Substitutions in a nanobody against a bacterial DUF3067 protein

A phenylalanine ends the chain of the target, a bacterial DUF3067 domain-containing protein, placing an aromatic ring beside a mostly helical site. All structures and binding changes here come from computer prediction, not laboratory measurement.

Target: MTGQDLHQLLLSKWGRSYDIQVRRTQGKIFILIMWKYLEQASFPMNESEYLAHLDVVASYLNAWGGIEQVQRYLATTRERPRLGKAVSIPIDLGDRASEWMLENF

Starting nanobody: EVQLVESGGRLVRTGGSLRLSCAASGFIFGYYKMGWFRQAPGKEREVVAAIGGLLGTTWHADFVKGRFTISRDNAKNTVYLQMNSLKPEDTAVYYCAAVDPLGRFRLENIDYWGQGTQVTVSS

Modelled complex:
């Protein structure tokens, strides 16, 4: 999966180029589909920067084995991002959770 | 092909400041952990500072804490090392390095190295 593939997944689901953030909370990883989107005038990234950001997110999803988990979640959820409420997708790292700590130097 | 190109190394006086840059190409920049090692003459290469990709968390070796600051600019595919309060013992070749996020930022795990840039701190 590339950032372009991930972008098409969002467009296919909701018709909007929503921002994606990744958050670690209490040792768990969440993919947050945010309510701000590329097509808004106030959005802080241009298209090139947005797609580069999605490439990074997609690369982590590939490495985590989280691609199918995101696809399944998006296929089944009836929620959409709304002001102040992201769609939160939990990523199950399985037995590799302790190895896969992003900030373990 | 992956390339890491350091720049900014030069001669500075004790107490001076210097900023090193590492321009990266050939990989998805925001994915890799990146950072700096240094090697003084006759010594082993040692880790100086590291920065995570996605979350951008930083780590600094104790011998540089409060003096050196690592940062990254994903728009420019560049990692920086701001070095303040330089001492003669900071004299070394400084190397930019990158490692897959699964690996720890340690000498034996580094996937890509730069060529090095010389920093010399005079009395």
């Amino acid at each position: 999966m590339t950032g372009q593939d991930l972008h098409q997944l969002l467009l296919s689901k909701w018709g909007r180029s929503y921002d994606i953030q990744v958050r670690r909370t209490q040792g768990k990883i969440f993919i947050l589909i945010m309510w701000k989107y590329l097509e808004q005038a106030s959005f802080p990234m241009n298209e090139s920067e947005y797609l580069a950001h999605l490439d990074v997110v997609a690369s982590y999803l590939n490495a985590w084995g989280g691609i199918e988990q995101v696809q399944r979640y998006l296929a089944t959820t009836r929620e959409r991002p709304r002001l102040g409420k992201a769609v939160s997708i939990p990523i199950d790292l399985g037995d590799r959770a302790s190895e896969w700590m992003l900030e373990n130097f | 092909e992956v390339q890491l190109v350091e720049s900014g190394g030069r001669l500075v006086r004790t107490g001076g400041s210097l900023r090193l840059s590492c321009a990266a190409s050939g990989f998805i920049f925001g994915y890799y952990k990146m950072g700096w090692f240094r090697q003084a003459p006759g010594k082993e290469r040692e880790v100086v500072a590291a920065i995570g990709g996605l979350l951008g968390t930083t780590w600094h070796a104790d011998f540089v804490k409060g003096r050196f600051t690592i940062s990254r600019d994903n728009a420019k595919n560049t990692v920086y090392l701001q070095m303040n309060s330089l001492k003669p013992e900071d004299t070394a070749v400084y190397y930019c390095a990158a490692v897959d996020p699964l690996g720890r930022f340690r000498l034996e795990n580094i996937d890509y190295w730069g060529q090095g840039t010389q920093v010399t701190v005079s009395s």

Numbering runs sequentially along each chain. Each mutant is made from, and compared with, the current lead, initially the starting nanobody, whose binding loops are CDR1, CDR2 and CDR3.

1. Binder I28 in CDR1 touches target D55 and V56, while T57 in CDR2 hydrogen-bonds to target E103 and touches F105. How do I to S at position 28 and T to Y at position 57 change binding? Prediction: They erode it. No reliable pose emerges, leaving the cause unclear.

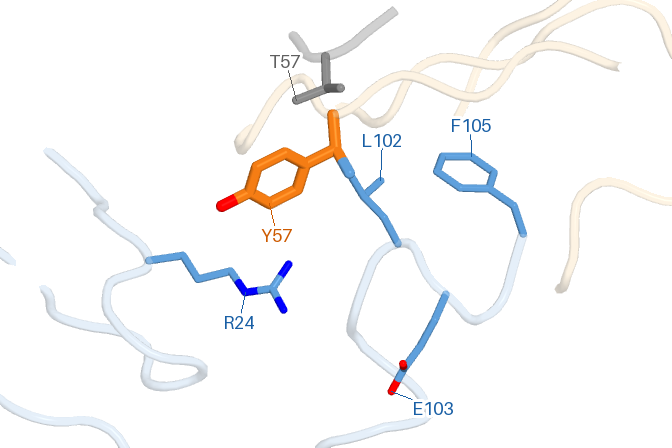
T to Y at position 57 near target R24, E103 and F105, with the old side chain gray, the new orange and the target blue. Only one of the repeated predictions is pictured each time, with dashes for its possible hydrogen bonds; a bond that most other predictions lack is treated as absent in the text.

2. Binder G30 grazes target V56 and Y60, and T57 bonds to target E103. How would G to F at position 30 and T to L at position 57 change engagement? Prediction: They weaken it greatly. The pose is uncertain, but leucine, lacking threonine's hydroxyl, may cost a hydrogen bond.

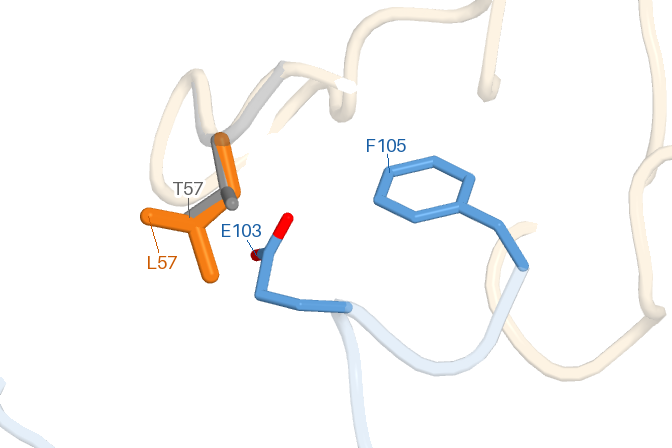
T to L at position 57, overlaid on the earlier pose beside target E103 and F105.

3. Binder T57 meets target E103 and F105, while G103 in CDR3 has no stable contact. Do T to D at position 57 and G to A at position 103 give tighter, looser or the same binding? Prediction: Tighter, making this the current lead. D57 forms a salt bridge with target R24 and touches target L102. Binder A103 finds no partner, so the charge pair is the likelier cause.

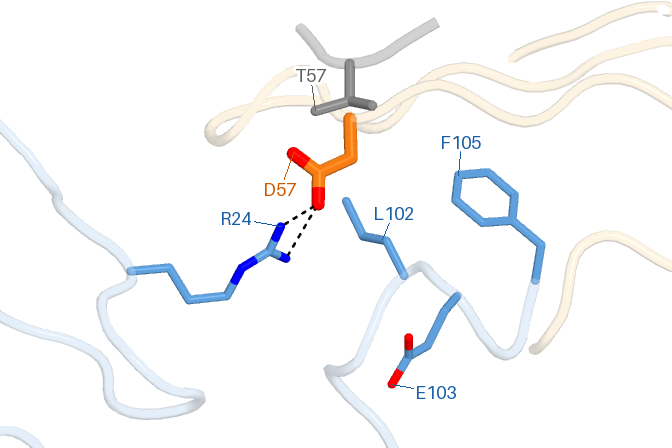
T to D at position 57, with target R24, L102, E103 and F105.

4. In CDR2, G52 brushes target L102 and F105, and G53 brushes target Y60. Do G to D at position 52 and G to P at position 53 weaken binding? Prediction: No, they strengthen it, and both are kept. The pose shifts, and D52 hydrogen-bonds to target Y60, which loses its bond to binder Y31's backbone. Replacing two flexible glycines may also steady the loop.

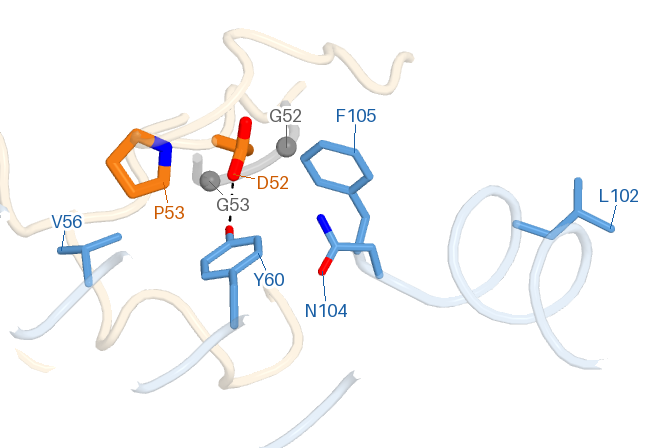
G to D at position 52 and G to P at position 53, with target V56, Y60 and F105.

5. Binder D52 bonds to target Y60, and D57 pairs with target R24. What do D to G at position 52 and D to S at position 57 do to binding? Prediction: They erode it sharply. G52 loses the Y60 bond. S57 hydrogen-bonds to target R24, probably a poor replacement for a charge pair.

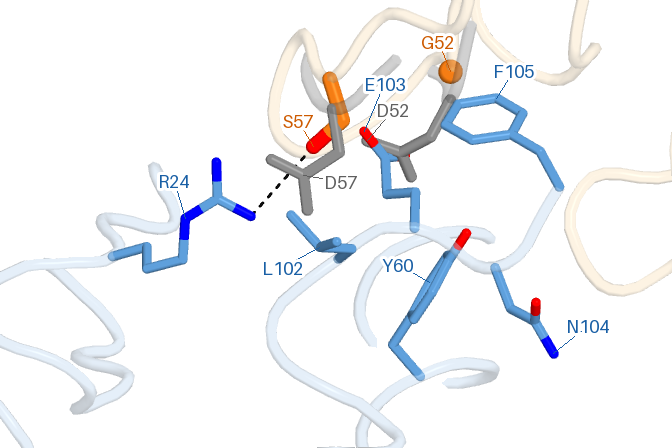
D to G at position 52 and D to S at position 57, with target R24, Y60 and E103.

6. In CDR3, R104 makes a salt bridge to target E103 and hydrogen-bonds to its backbone. How would R to F at position 104 change engagement? Prediction: It weakens it. The ring rests against target N104 and F105, which apparently cannot repay the lost polar contacts.

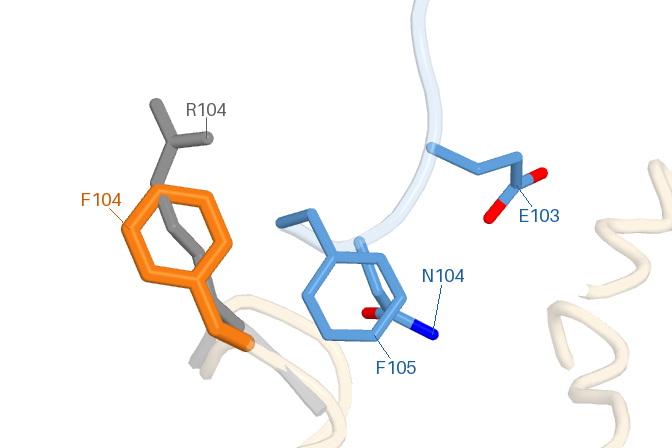
R to F at position 104, with target E103, N104 and F105.

7. Binder Y31 lies against target V56, and I51 skims target F105. Is binding tighter, looser or the same with Y to R at position 31 and I to R at position 51? Prediction: About the same, and the current lead stays. R31 touches target A52 and V56, its long stem perhaps standing in for the ring, while R51 remains marginal.

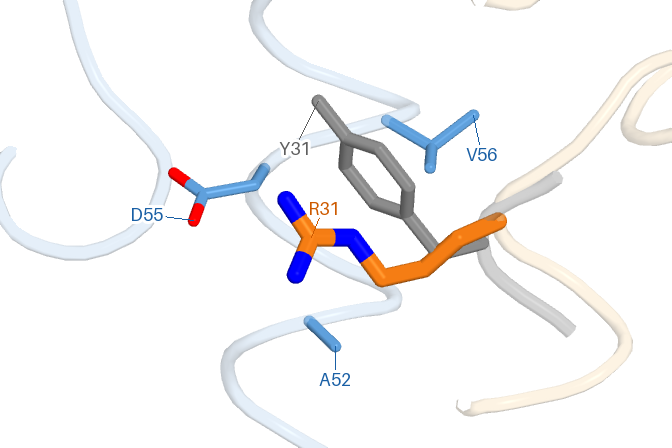
Y to R at position 31, with target A52, D55 and V56.

8. Binder I28 touches target S48, E49 and A52, while L55 touches target V22, R23 and W64. Do I to N at position 28 and L to Y at position 55 weaken binding? Prediction: Yes, severely. With no dependable pose, lost hydrophobic contact at 28 and crowding at 55 are only possibilities.

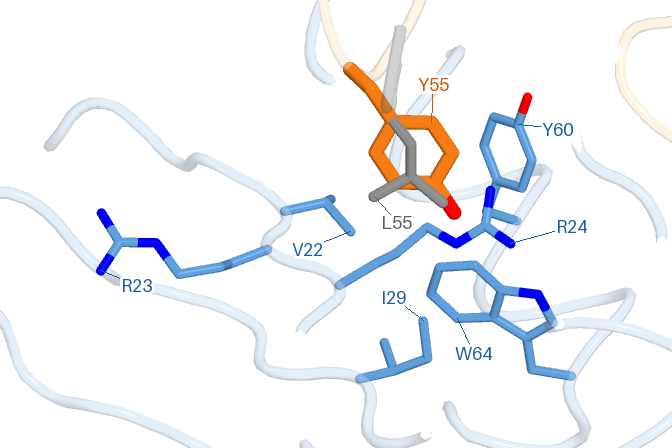
L to Y at position 55, with target V22, R23, Y60 and W64.

9. Binder K33 bonds to target N104's backbone and touches F105, while L55 meets target V22, R23 and W64. How do K to F at position 33 and L to Y at position 55 change binding? Prediction: They erode it greatly. The pose is again unresolved. Tyrosine at 55 is a recurring suspect, but phenylalanine also cannot supply lysine's hydrogen bond.

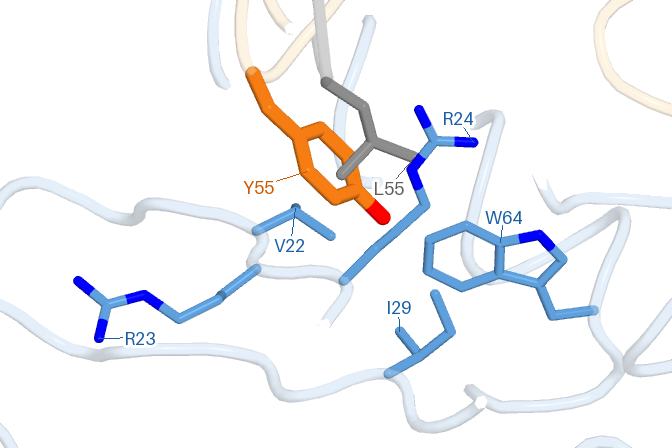
L to Y at position 55, with target V22, R23, I29 and W64.

10. Binder Y31 rests on target V56, and P53 grazes target V56 and Y60. How would Y to N at position 31 and P to A at position 53 change engagement? Prediction: They weaken it. N31 still reaches V56, and A53 brushes Y60. A smaller packing surface or a looser loop could be responsible.

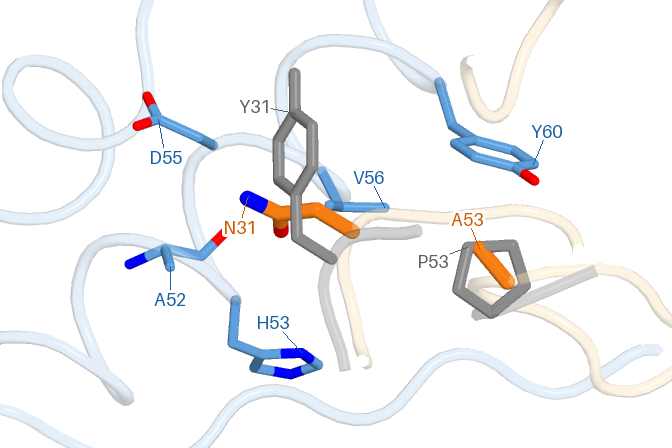
Y to N at position 31 and P to A at position 53, with target V56 and Y60.

11. In CDR3, D100 has no lasting target contact. Does D to E at position 100 make binding tighter, looser or the same? Prediction: Tighter, so this becomes the current lead. E100 has no lasting partner either, and the contacts do not explain the gain.

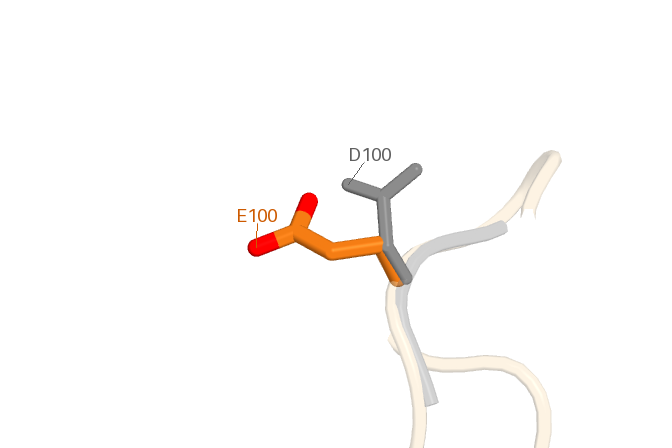
D to E at position 100, with no target residue near enough to draw.

12. Neither G56 in CDR2 nor V99 in CDR3 steadily touches the target. Do G to N at position 56 and V to A at position 99 weaken binding? Prediction: No, they strengthen it, and both carry forward. Neither gains a contact, so any effect may come through loop shape.

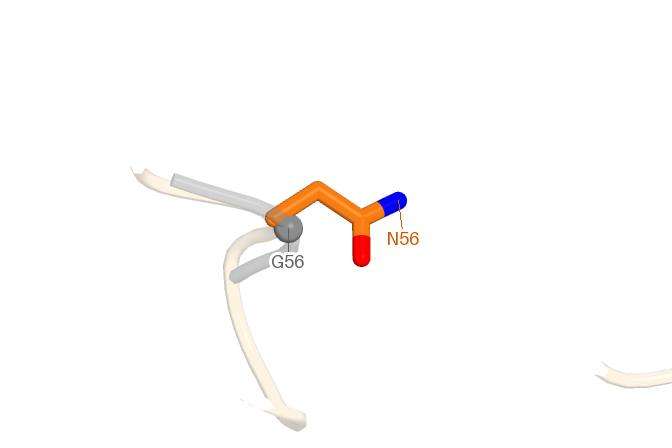
G to N at position 56, with no target residue in range.

13. Binder I28 meets target S48, E49 and A52, and A50 meets target F105. What do I to H at position 28 and A to V at position 50 do to binding? Prediction: They erode it. H28 hydrogen-bonds to S48 but leaves E49, and V50 still touches F105. Binder L55 loses target W64, so disturbed packing may outweigh the new bond.

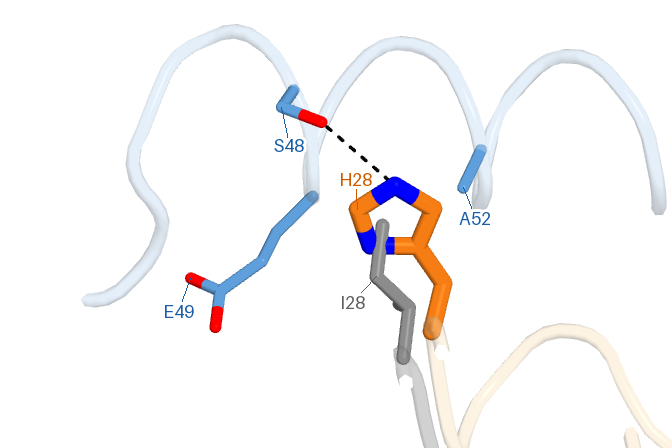
I to H at position 28, with target S48, E49 and A52.

14. Binder Y31 touches target A52 and V56, while D52 bonds to target Y60 and touches F105. How would Y to F at position 31 and D to E at position 52 change engagement? Prediction: They weaken it. These contacts all survive, but binder P101 loses target V56. The longer acid may fit less comfortably.

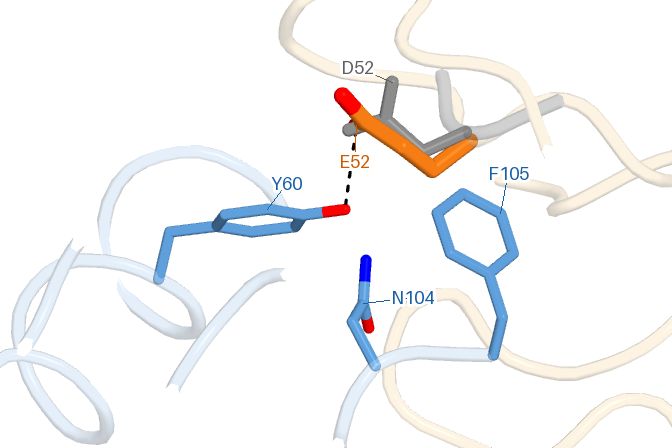
D to E at position 52, with target Y60, N104 and F105.

15. Binder K33 engages target N104 and F105, and T58 skims the latter. Is binding tighter, looser or the same with K to N at position 33 and T to I at position 58? Prediction: Looser. Neither replacement holds a contact, and asparagine is probably too short to reach the target backbone.

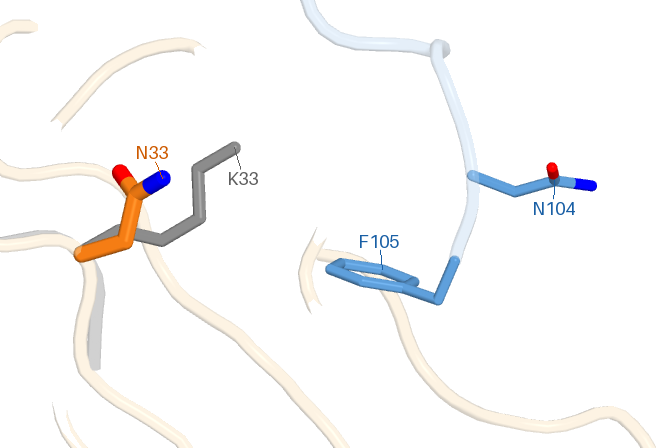
K to N at position 33, with target N104 and F105.

16. Binder D57 pairs with target R24 and touches F105. Does D to P at position 57 weaken binding? Prediction: Yes, greatly. Proline keeps the F105 contact but loses the salt bridge. This lone substitution supports the charge pair's importance, though proline may also distort the backbone.

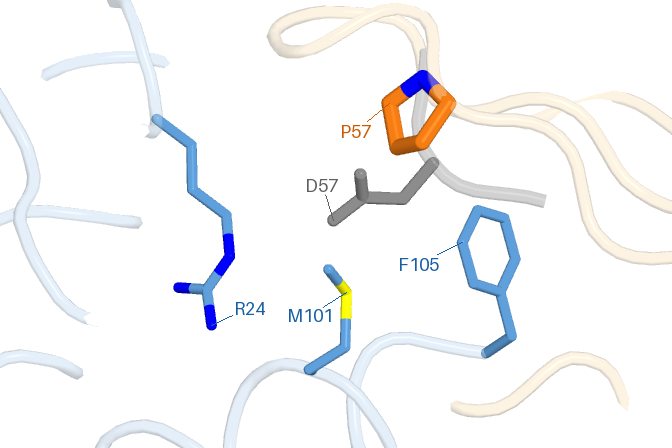
D to P at position 57, with target R24, M101 and F105.

17. Binder D52 bonds to target Y60, and L55 nestles against target V22, W64 and M101. How do D to E at position 52 and L to V at position 55 change binding? Prediction: They erode it sharply. E52 keeps the bond, but V55 reaches only V22, suggesting that valine underfills this hydrophobic patch. The longer acid may contribute too.

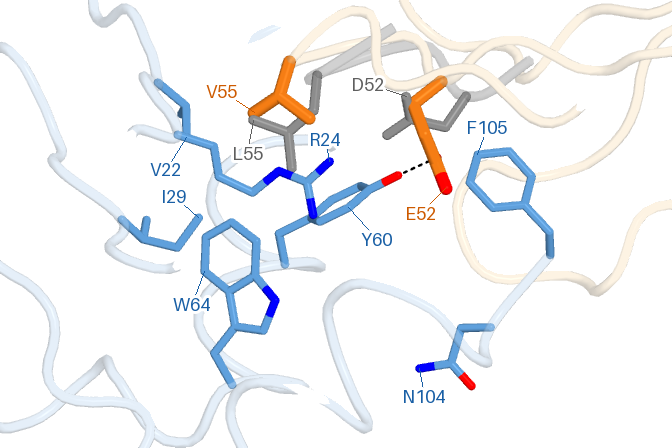
D to E at position 52 and L to V at position 55, with target V22, Y60 and W64.

18. Binder Y31 covers target A52 and V56. How would Y to I at position 31 change engagement? Prediction: It weakens it. I31 retains both contacts, but binder I28 loses target S48 and A52, so the branched side chain may reseat CDR1.

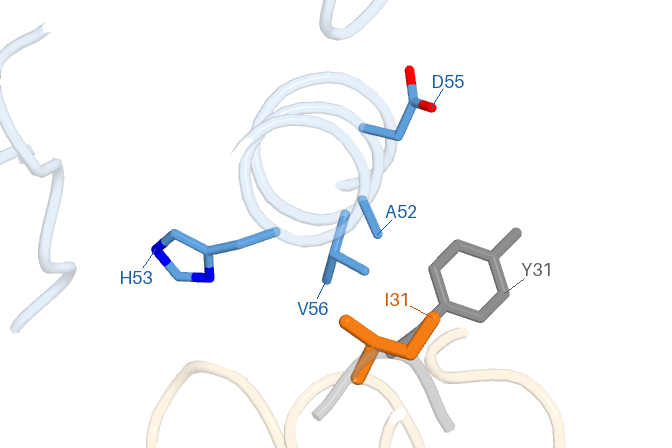
Y to I at position 31, with target A52, H53, D55 and V56.

19. Binder D52 and D57 hold target Y60 and R24, respectively. Do D to Y at position 52 and D to Q at position 57 give tighter, looser or the same binding? Prediction: Much looser. Y52 bonds to target F105's backbone instead, Q57 merely grazes target E103, and binder K33 loses its hydrogen bond. Giving up three polar links probably explains the drop.

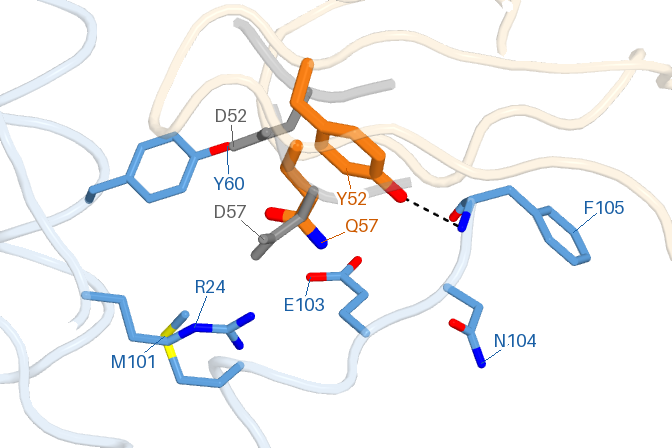
D to Y at position 52 and D to Q at position 57, with target R24, Y60 and F105.

The best design is mutant 12, which combines the substitutions of mutants 3, 4, 11 and 12. Its interface is confidently modelled, and it is predicted to bind far better than the start.

Final nanobody: EVQLVESGGRLVRTGGSLRLSCAASGFIFGYYKMGWFRQAPGKEREVVAAIDPLLNDTWHADFVKGRFTISRDNAKNTVYLQMNSLKPEDTAVYYCAAAEPLARFRLENIDYWGQGTQVTVSS

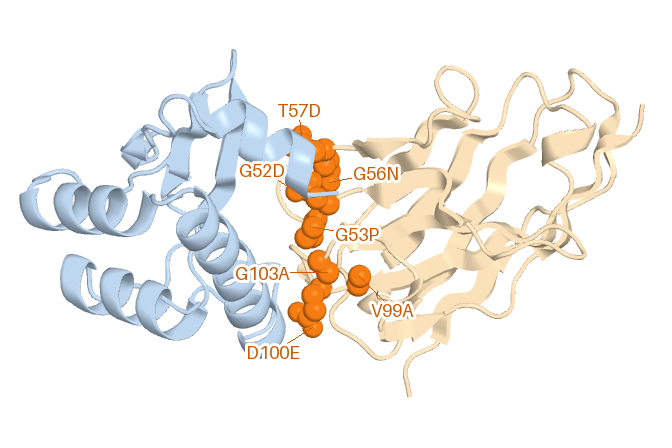
The final complex, with the target pale blue, the binder pale orange and changed side chains as orange spheres.

The predictions favor a binder anchored through CDR2, with aspartate at 57 facing target R24 and a short acid at 52 bonding to target Y60, alongside proline at 53. Leucines at 54 and 55 cover the hydrophobic surface around target V22, Y60 and W64. Binder K33, A50, W59 and R104 surround target F105, with long, positive side chains preferred at 33 and 104. Binder I28 and a large side chain at 31, tyrosine or arginine, lie along the helix bearing target A52. Binder N56, A99, E100 and A103 accompany gains without steady contacts.

The predictions disfavor proline at 57, phenylalanine at 104 and isoleucine at 31, each tested alone. Less certainly, because these substitutions come in pairs, they argue against other neutral residues at 57, replacing aspartate at 52 or lysine at 33, polar residues at 28, and tyrosine or valine at 55.